Target, an archaeal peptidase A2 domain-containing protein: MSSFGIETMSESTTFDYIDNDPLVVVTLVNSVSNKKVNAYAYLDTGSDAVVVPRDLWLKLGLEMTHRSNVSAVGGIVTAWYTRINLEFLENKHRNIIAFYQDDGDVLIGRNILDKYSVTFDGRNSKLSIL

Starting antibody Fv, numbered sequentially along each chain: VH: QVQLVQSGAEVKETGESLNISCKVSGNDDYVIPLSWVRQMPGNGLEWMGRIIIYRGKPNYRPSFQGHVTISADKSTSTAYLQWRSLKASDTAMYYCAREYFHQNSKSGFSVYFDIWGQGTMVTVSS VL: EIVMTQSPLTLPVTPGAPASISCRSSQSLLRSEGNSLLDWYLQKPGQSPQLLIYLASKRASGVPDRFSGSGSGTDFTLKISRVEAEDVGVYYCMQGKKNRDFGQGTRLEIK

In silico complex, binder last:
Amino acid sequence: MSSFGIETMSESTTFDYIDNDPLVVVTLVNSVSNKKVNAYAYLDTGSDAVVVPRDLWLKLGLEMTHRSNVSAVGGIVTAWYTRINLEFLENKHRNIIAFYQDDGDVLIGRNILDKYSVTFDGRNSKLSIL
Amino acid sequence: QVQLVQSGAEVKETGESLNISCKVSGNDDYVIPLSWVRQMPGNGLEWMGRIIIYRGKPNYRPSFQGHVTISADKSTSTAYLQWRSLKASDTAMYYCAREYFHQNSKSGFSVYFDIWGQGTMVTVSS
Amino acid sequence: EIVMTQSPLTLPVTPGAPASISCRSSQSLLRSEGNSLLDWYLQKPGQSPQLLIYLASKRASGVPDRFSGSGSGTDFTLKISRVEAEDVGVYYCMQGKKNRDFGQGTRLEIK
């Protein structure tokens, strides 16, 4: 498995929040078909992995190739996932686990976020990424 | 070829409700951020608010907050602008416009309106 | 919330002459990476607006090179090196840093 090719980042990039949320733009890529979509994604330190909602999952042509049963409020649920490529801040992230969900935001979890130094400045509605 | 197709012109009376639409037609990506822009007769352009269609949460210019409702249907790639009770001052041309974006770590997000709808004229009489 | 002030509000121009439109913002439009989030739009008579310039100086696809934008921070200029009859319309600057705000417009006329 290739390592991420993120170089040492010497300068931060600062963004205003989008619609009062800490959103970024990412490109999600079906690594088999090379089909791509751009999306606004919520940076979510509470998520271990990328999460992709149904409408975007279908638009990308992703398949439900793997499943895991996980404990949740109300019992056991099936968590479907696959592997995708993801482009963020002109960096390419390959073979990233992405979980399916029926609805909601695209979430960028710690499998991506831990490659960066991220500052959420809610007081000024600004996001900084190093 | 991507187009924004708006619903047709409306002639209404004060106090009536109204819903106008803006549909993304043609091949497009998943993210469809759409703004509504008002142009009162003889006046310039006013940004009213924006919705990222798949998120369904609008962001309003404060002066329009509570006066109109912006919503979307992601299954049809359509945004809506709605009034509960029209006023004569709502007489205007209403445009929708798509925000283009692409990733660029130096630029962050590119934010400009690359595609505009044809406009919906709303005339409200007393 | 960001006031965008254009001058002049009406600009009569002899065909073939240069034209210059100023736009000033009440707050800096400069983003940390060095770009200014300022666009220019043209609304020709009876038409929807169309993008001319984005990021203060970048021409949109299909826009003739006689159009150029310059400026940074709070002060911006749109120039037309040689005005043609098809350039008639109202020119708007717009800031994209916090929500969106348009200038009041500059009406370009052929005299």

All structures and binding effects here are computed, not measured.

## Design 1

Heavy Tyr30Phe + Phe101Tyr + Gly108Met with light Lys97Phe leaves predicted affinity about unchanged. The pose shifts, and heavy Phe30 in CDR-H1 settles against target Val37, Leu56 and Lys59. In CDR-H3, Met108 covers target Phe15, Ile18 and Val24, but heavy Phe109 loses target Ile18 and Val25, so the hydrophobic gains may be offset. The starting design remains the running best.

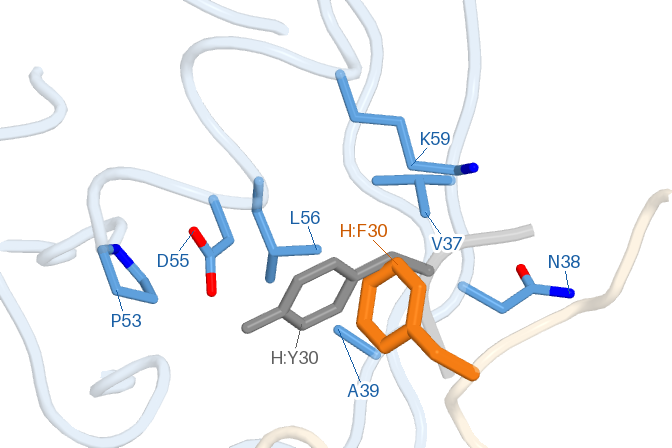
Heavy Tyr30Phe near target Val37, Leu56 and Lys59, with the old side chain gray, the new one orange and target residues blue. Here and below, any dashes link polar atoms that lie close in one sampled model; the discussion ignores those that don't recur across predictions.

## Design 2

Heavy Phe101Val with light Ser32Asp is predicted to bind more tightly. The smaller heavy Val101 keeps target Val25 but gives up Asn38, while heavy Tyr30 gains target Val37. Light Asp32, in CDR-L1, loses serine's hydrogen bond to the target Thr14 backbone. These contacts do not clearly explain the gain. Both edits enter the running best.

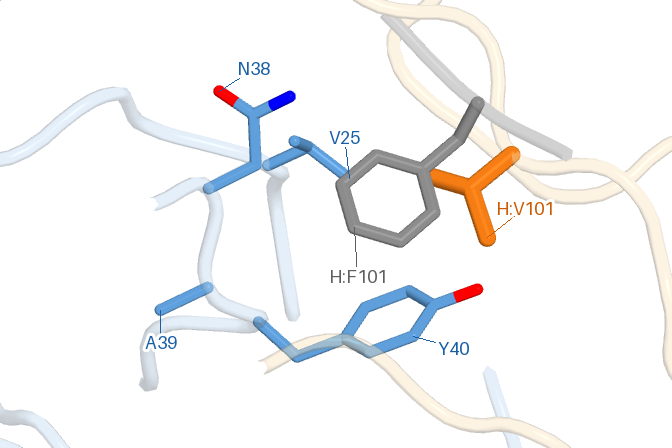
Heavy Phe101Val beside target Val25, Asn38 and Tyr40.

## Design 3

With heavy Arg50Ser + Gly108Ala, the modelled interaction gets much weaker, and no reliable pose emerges. Heavy Arg50 in CDR-H2 had formed a salt bridge with target Asp19, which a short, neutral serine cannot replace. That is the likelier cause, since heavy position 108 accepted methionine in design 1.

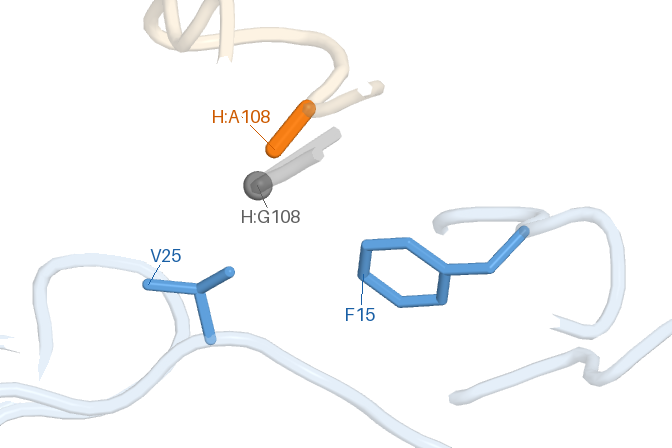
Heavy Gly108Ala, laid onto the earlier pose, near target Phe15 and Val25.

## Design 4

Heavy Ile52Met alone is strongly disfavored by the calculation. Isoleucine at this CDR-H2 position rests against target Tyr40, whereas the variant cannot be placed confidently. Methionine is also hydrophobic but longer and unbranched, suggesting that shape matters against this ring.

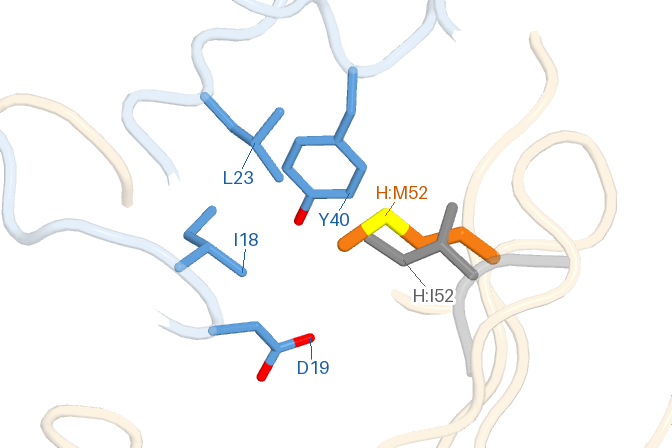
Heavy Ile52Met among target Ile18, Asp19, Leu23 and Tyr40.

## Design 5

Heavy Ser107Ala + Gly108Arg makes little difference to predicted affinity. Where glycine only grazed target Phe15, heavy Arg108 lies against Phe15 and Ile18 and hydrogen bonds to the backbones of Asp16 and Leu23. Heavy Tyr54, however, loses its bond to the target Tyr40 backbone, perhaps cancelling the benefit. Design 2 stays the running best.

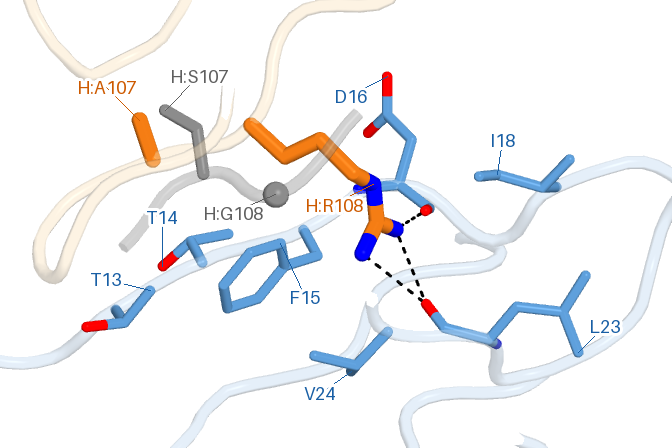
Heavy Ser107Ala + Gly108Arg near target Phe15, Asp16, Ile18 and Leu23, with the old binder laid onto the new pose.

## Design 6

After heavy Asp29Asn, the modelled interaction is about as strong as before. Both side chains only brush the target around Val37 and Asn38, so the charge here seems to matter little. The edit is not kept.

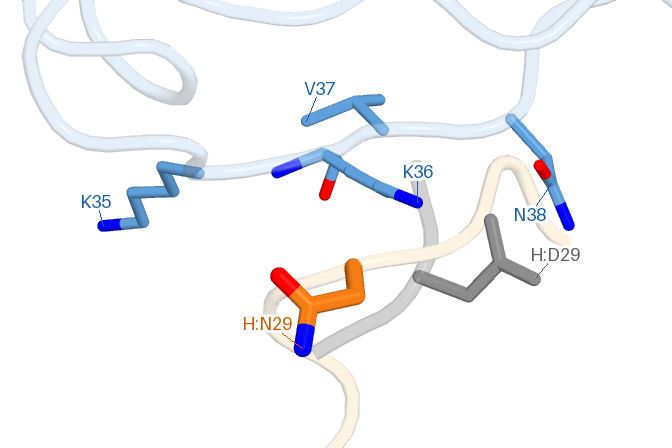
Heavy Asp29Asn beside target Lys35, Lys36, Val37 and Asn38.

## Design 7

Heavy Ile52Val + Ser107Lys is expected to reduce affinity, and the pose is uncertain. Valine keeps isoleucine's branching but has one carbon fewer to offer target Tyr40. This fits a need for close shape matching, though the charge added at heavy 107, previously without a steady contact, could also contribute.

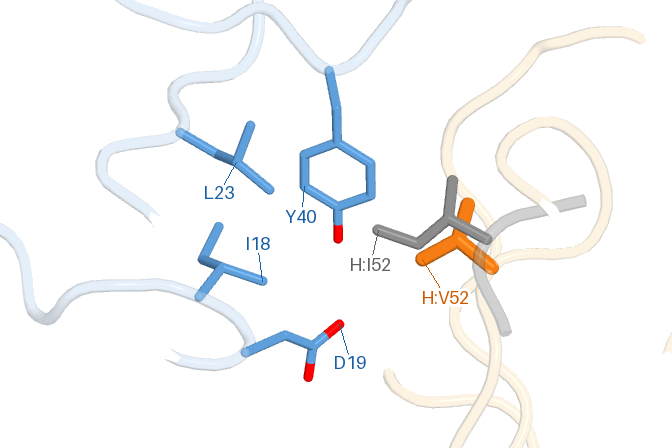
Heavy Ile52Val near target Ile18, Leu23 and Tyr40.

## Design 8

The calculation strongly disfavors heavy Asp28Tyr + Tyr30Arg + Val31Glu + Arg50Glu, finding no dependable pose. Heavy Tyr30 had lain against target Val37 and Leu56, and heavy Val31 against target Asn38 through Tyr40. Both become charged, while heavy Glu50 would likely repel target Asp19. Any of these could be responsible.

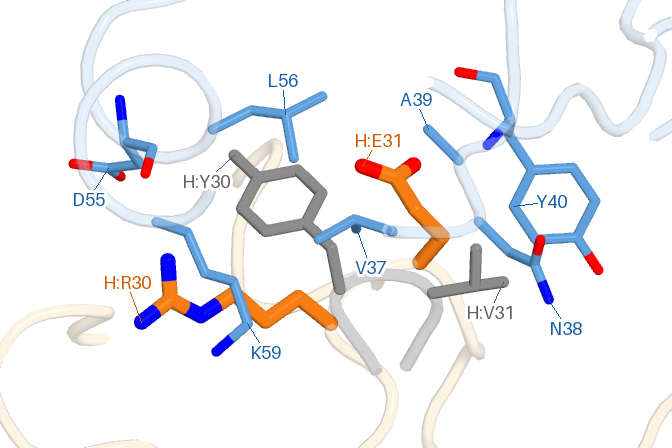
Heavy Tyr30Arg + Val31Glu, laid onto the earlier pose, near target Val37, Asn38, Tyr40 and Leu56.

## Design 9

Heavy Tyr30Lys + Val31Ile + Arg55Leu + Lys106Arg is predicted to bind far more weakly, with its placement unresolved. Leucine cannot reproduce the salt bridges from heavy Arg55 in CDR-H2 to target Asp21 and Asp105. Heavy Lys30 also brings positive charge toward target Lys59, so there may be several causes.

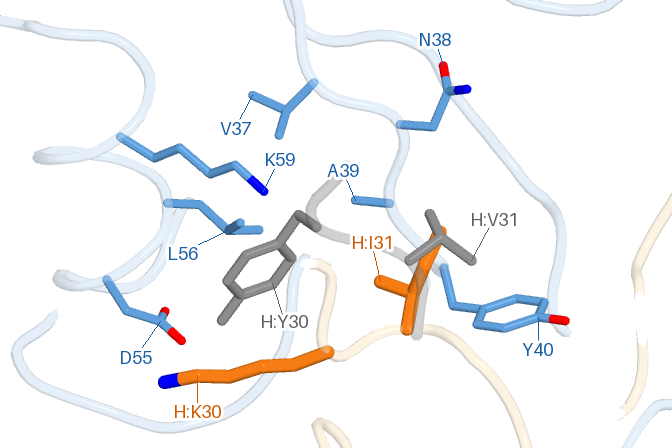
Heavy Tyr30Lys + Val31Ile near target Val37, Asn38, Leu56 and Lys59.

## Design 10

Heavy Ile32Tyr + Leu34Ile + Asn104Ser + Ser105Arg is expected to enhance affinity. Heavy Ser105 had no steady contact, but the long arginine lies along target Glu11 and Leu89 and hydrogen bonds to the backbones of Ser12 and Ile129. Heavy Gln103 also gains target Phe15, Val24 and a bond to the Val25 backbone. The other edited residues make little or no contact, so a better seated CDR-H3 is a plausible explanation, though no edit is isolated. All four join the running best.

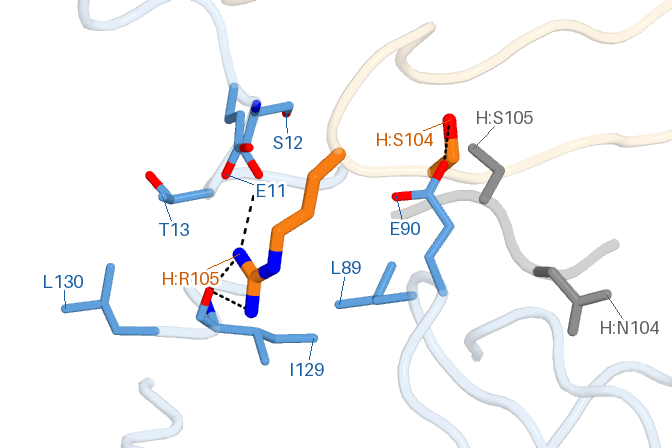
Heavy Asn104Ser + Ser105Arg near target Glu11, Ser12, Leu89 and Ile129, with the old binder laid onto the new pose.

## Design 11

For heavy Val31His + Tyr54Phe + Arg55Asn with light Glu33Asn, the modelled interaction gets far weaker and yields no trustworthy pose. The edits remove the heavy Tyr54 hydroxyl that bonded to the target Tyr40 backbone, and the charge facing target Asp21 and Asp105. Histidine may also fit poorly where heavy Val31 met target Leu56 and Lys59.

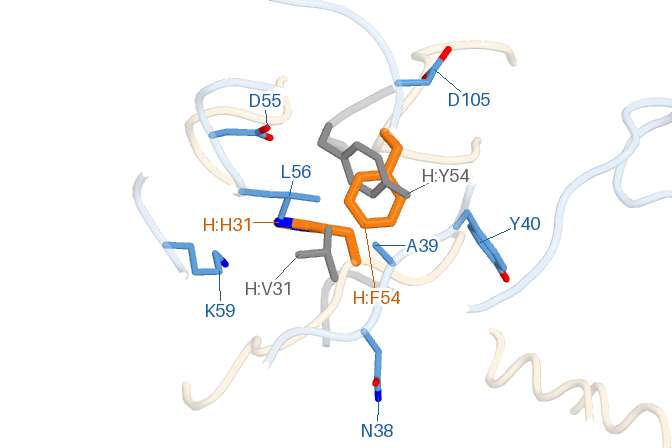
Heavy Val31His + Tyr54Phe near target Asn38, Tyr40, Leu56 and Lys59.

## Design 12

Heavy Tyr30Gly + Val31Gln + Arg55His + Arg105Asn is expected to reduce affinity sharply. No convincing pose remains, so the reasons are tentative. Glycine removes the ring that lay on target Asn38 and Ala39, mostly neutral histidine is a poor partner for target Asp21 and Asp105, and asparagine lacks arginine's reach toward target Ile129.

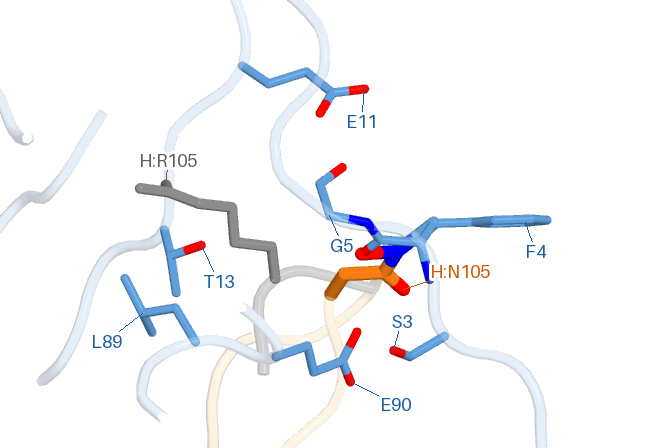
Heavy Arg105Asn near target Glu11, Thr13, Leu89 and Glu90.

## Design 13

Light Glu33Gln is predicted to bind more tightly. The CDR-L1 glutamate barely reached target Ser12, whereas glutamine rests on it and hydrogen bonds to the target Thr14 backbone. An amide can donate a hydrogen bond where a carboxylate cannot, which may explain the gain. Heavy Phe109 also picks up target Phe15, although light Arg31 loses its salt bridge to target Asp16. This becomes the running best.

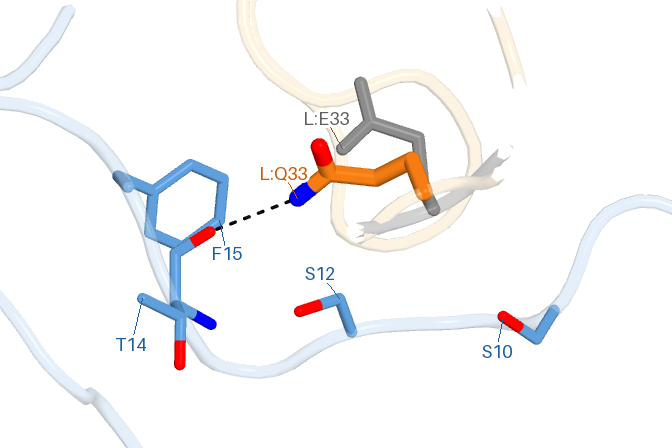
Light Glu33Gln beside target Ser12, Thr14 and Phe15.

## Design 14

Light Lys97Tyr is strongly disfavored by the calculation. The CDR-L3 lysine had no steady target contact, and tyrosine only skims target Asp16 and Lys126. The cost may be indirect: light Asp32 loses its salt bridge to target Lys126, and light Gln33 its bond to the target Thr14 backbone.

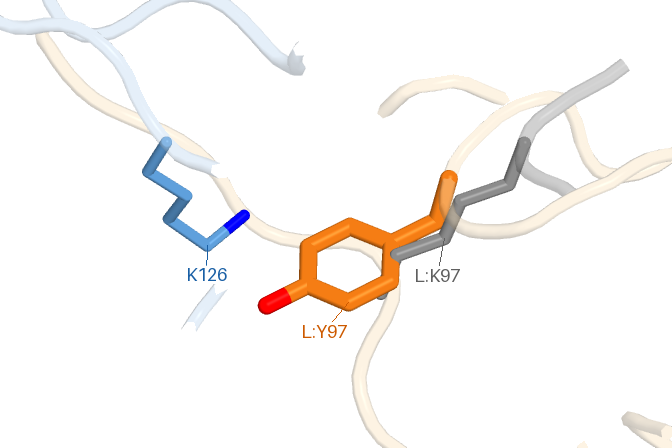
Light Lys97Tyr near target Lys126.

## Design 15

Heavy Ser107Leu with light Lys97Tyr is predicted to bind more weakly than the running best. Neither position holds a steady contact before or after. Heavy Gln103 loses target Leu89 and heavy Phe109 loses target Phe15, again suggesting an indirect effect. Phenylalanine at light 97 was tolerated among the edits of design 1, so bulk alone is an incomplete explanation.

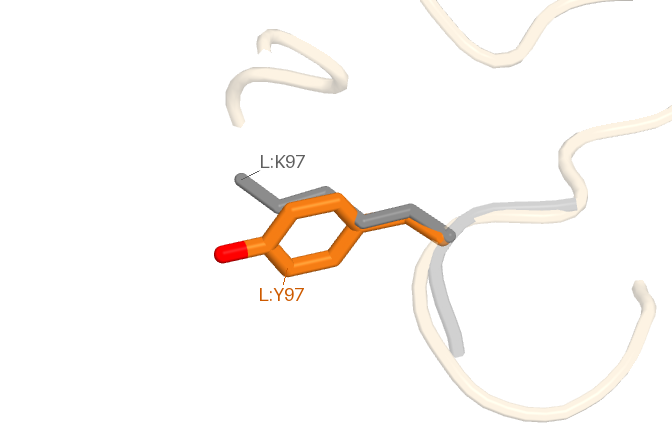
Light Lys97Tyr, with no target residue close enough to be drawn.

## Design 16

With heavy Tyr54Phe + Ser104Arg, the modelled interaction gets much weaker. Heavy Arg104 gains a salt bridge to target Glu90, but heavy Phe54 cannot bond to the target Tyr40 backbone and instead meets target Pro53, Asp55 and Leu56. Heavy Arg50 and Asn59 both release target Asp19, which passes to heavy Arg55 and Lys57. The missing hydroxyl may have helped position CDR-H2.

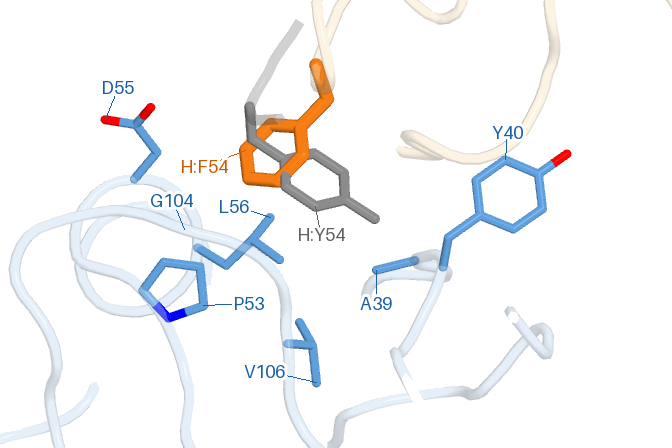
Heavy Tyr54Phe near target Tyr40, Pro53, Asp55 and Leu56.

## Design 17

Heavy Asp29Gln + Tyr32His + Arg50Tyr + Arg105Ile is expected to reduce affinity greatly. Heavy Tyr50 offers target Asp19 a hydrogen bond in place of a salt bridge, and heavy Gln29 loses the backbone pairing with target Asn38. Heavy Ile105 contacts target Thr13, Leu89 and Glu90 but drops the bond to Ile129. These polar losses may outweigh the new packing.

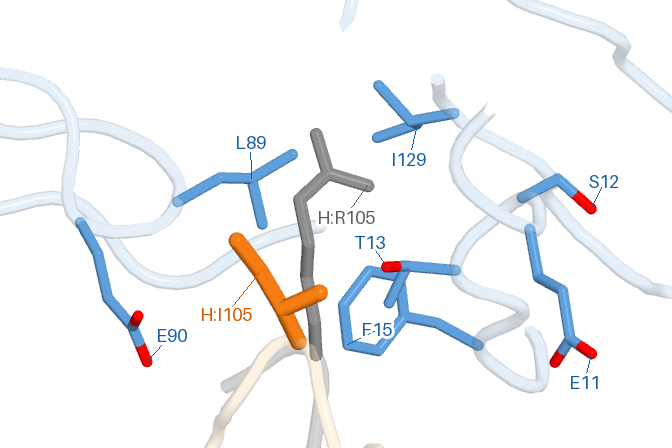
Heavy Arg105Ile near target Thr13, Leu89, Glu90 and Ile129.

## What the predictions favor

The overall best is design 13, carrying heavy Ile32Tyr + Leu34Ile + Phe101Val + Asn104Ser + Ser105Arg and light Ser32Asp + Glu33Gln. It is predicted to bind much more tightly than the start, with moderate confidence in its interface.

Its sequence: VH: QVQLVQSGAEVKETGESLNISCKVSGNDDYVYPISWVRQMPGNGLEWMGRIIIYRGKPNYRPSFQGHVTISADKSTSTAYLQWRSLKASDTAMYYCAREYVHQSRKSGFSVYFDIWGQGTMVTVSS VL: EIVMTQSPLTLPVTPGAPASISCRSSQSLLRDQGNSLLDWYLQKPGQSPQLLIYLASKRASGVPDRFSGSGSGTDFTLKISRVEAEDVGVYYCMQGKKNRDFGQGTRLEIK

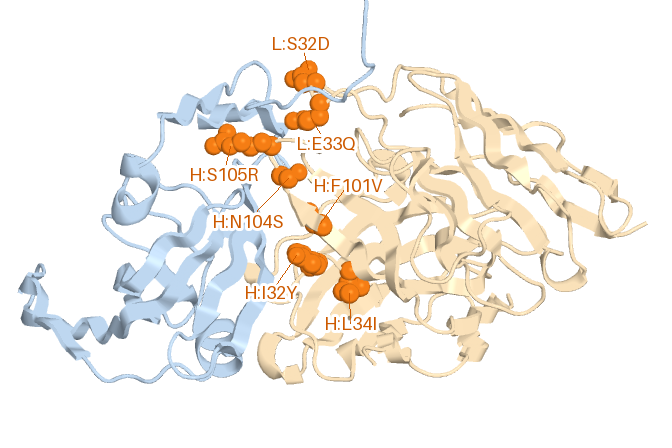
The whole final complex, with the target pale blue, the binder pale orange and side chains that differ from the start as orange spheres.

The predictions favor arginines at heavy 50 and 55, facing target Asp19, Asp21 and Asp105. Around target Asn38 and Tyr40, they favor isoleucine at heavy 52, a tyrosine hydroxyl at heavy 54, and a ring at heavy 30 beside a compact Val31. Every design replacing heavy Val31, Arg50, Tyr54 or Arg55 is disfavored, though always with other edits present.

The hydrophobic patch of target Phe15, Ile18, Val24 and Val25 suits heavy Val101, Gln103 and Phe109. Exposed target backbone suits hydrogen bond donors: heavy Arg105 at target Ile129 and light Gln33 at target Thr14. Light Asp32 supplies a negative partner for target Lys126.

The clearest things to avoid are methionine at heavy 52 and tyrosine at light 97, each strongly disfavored alone. Larger side chains at heavy 108 add contacts, but in the combinations tried they bring no predicted gain.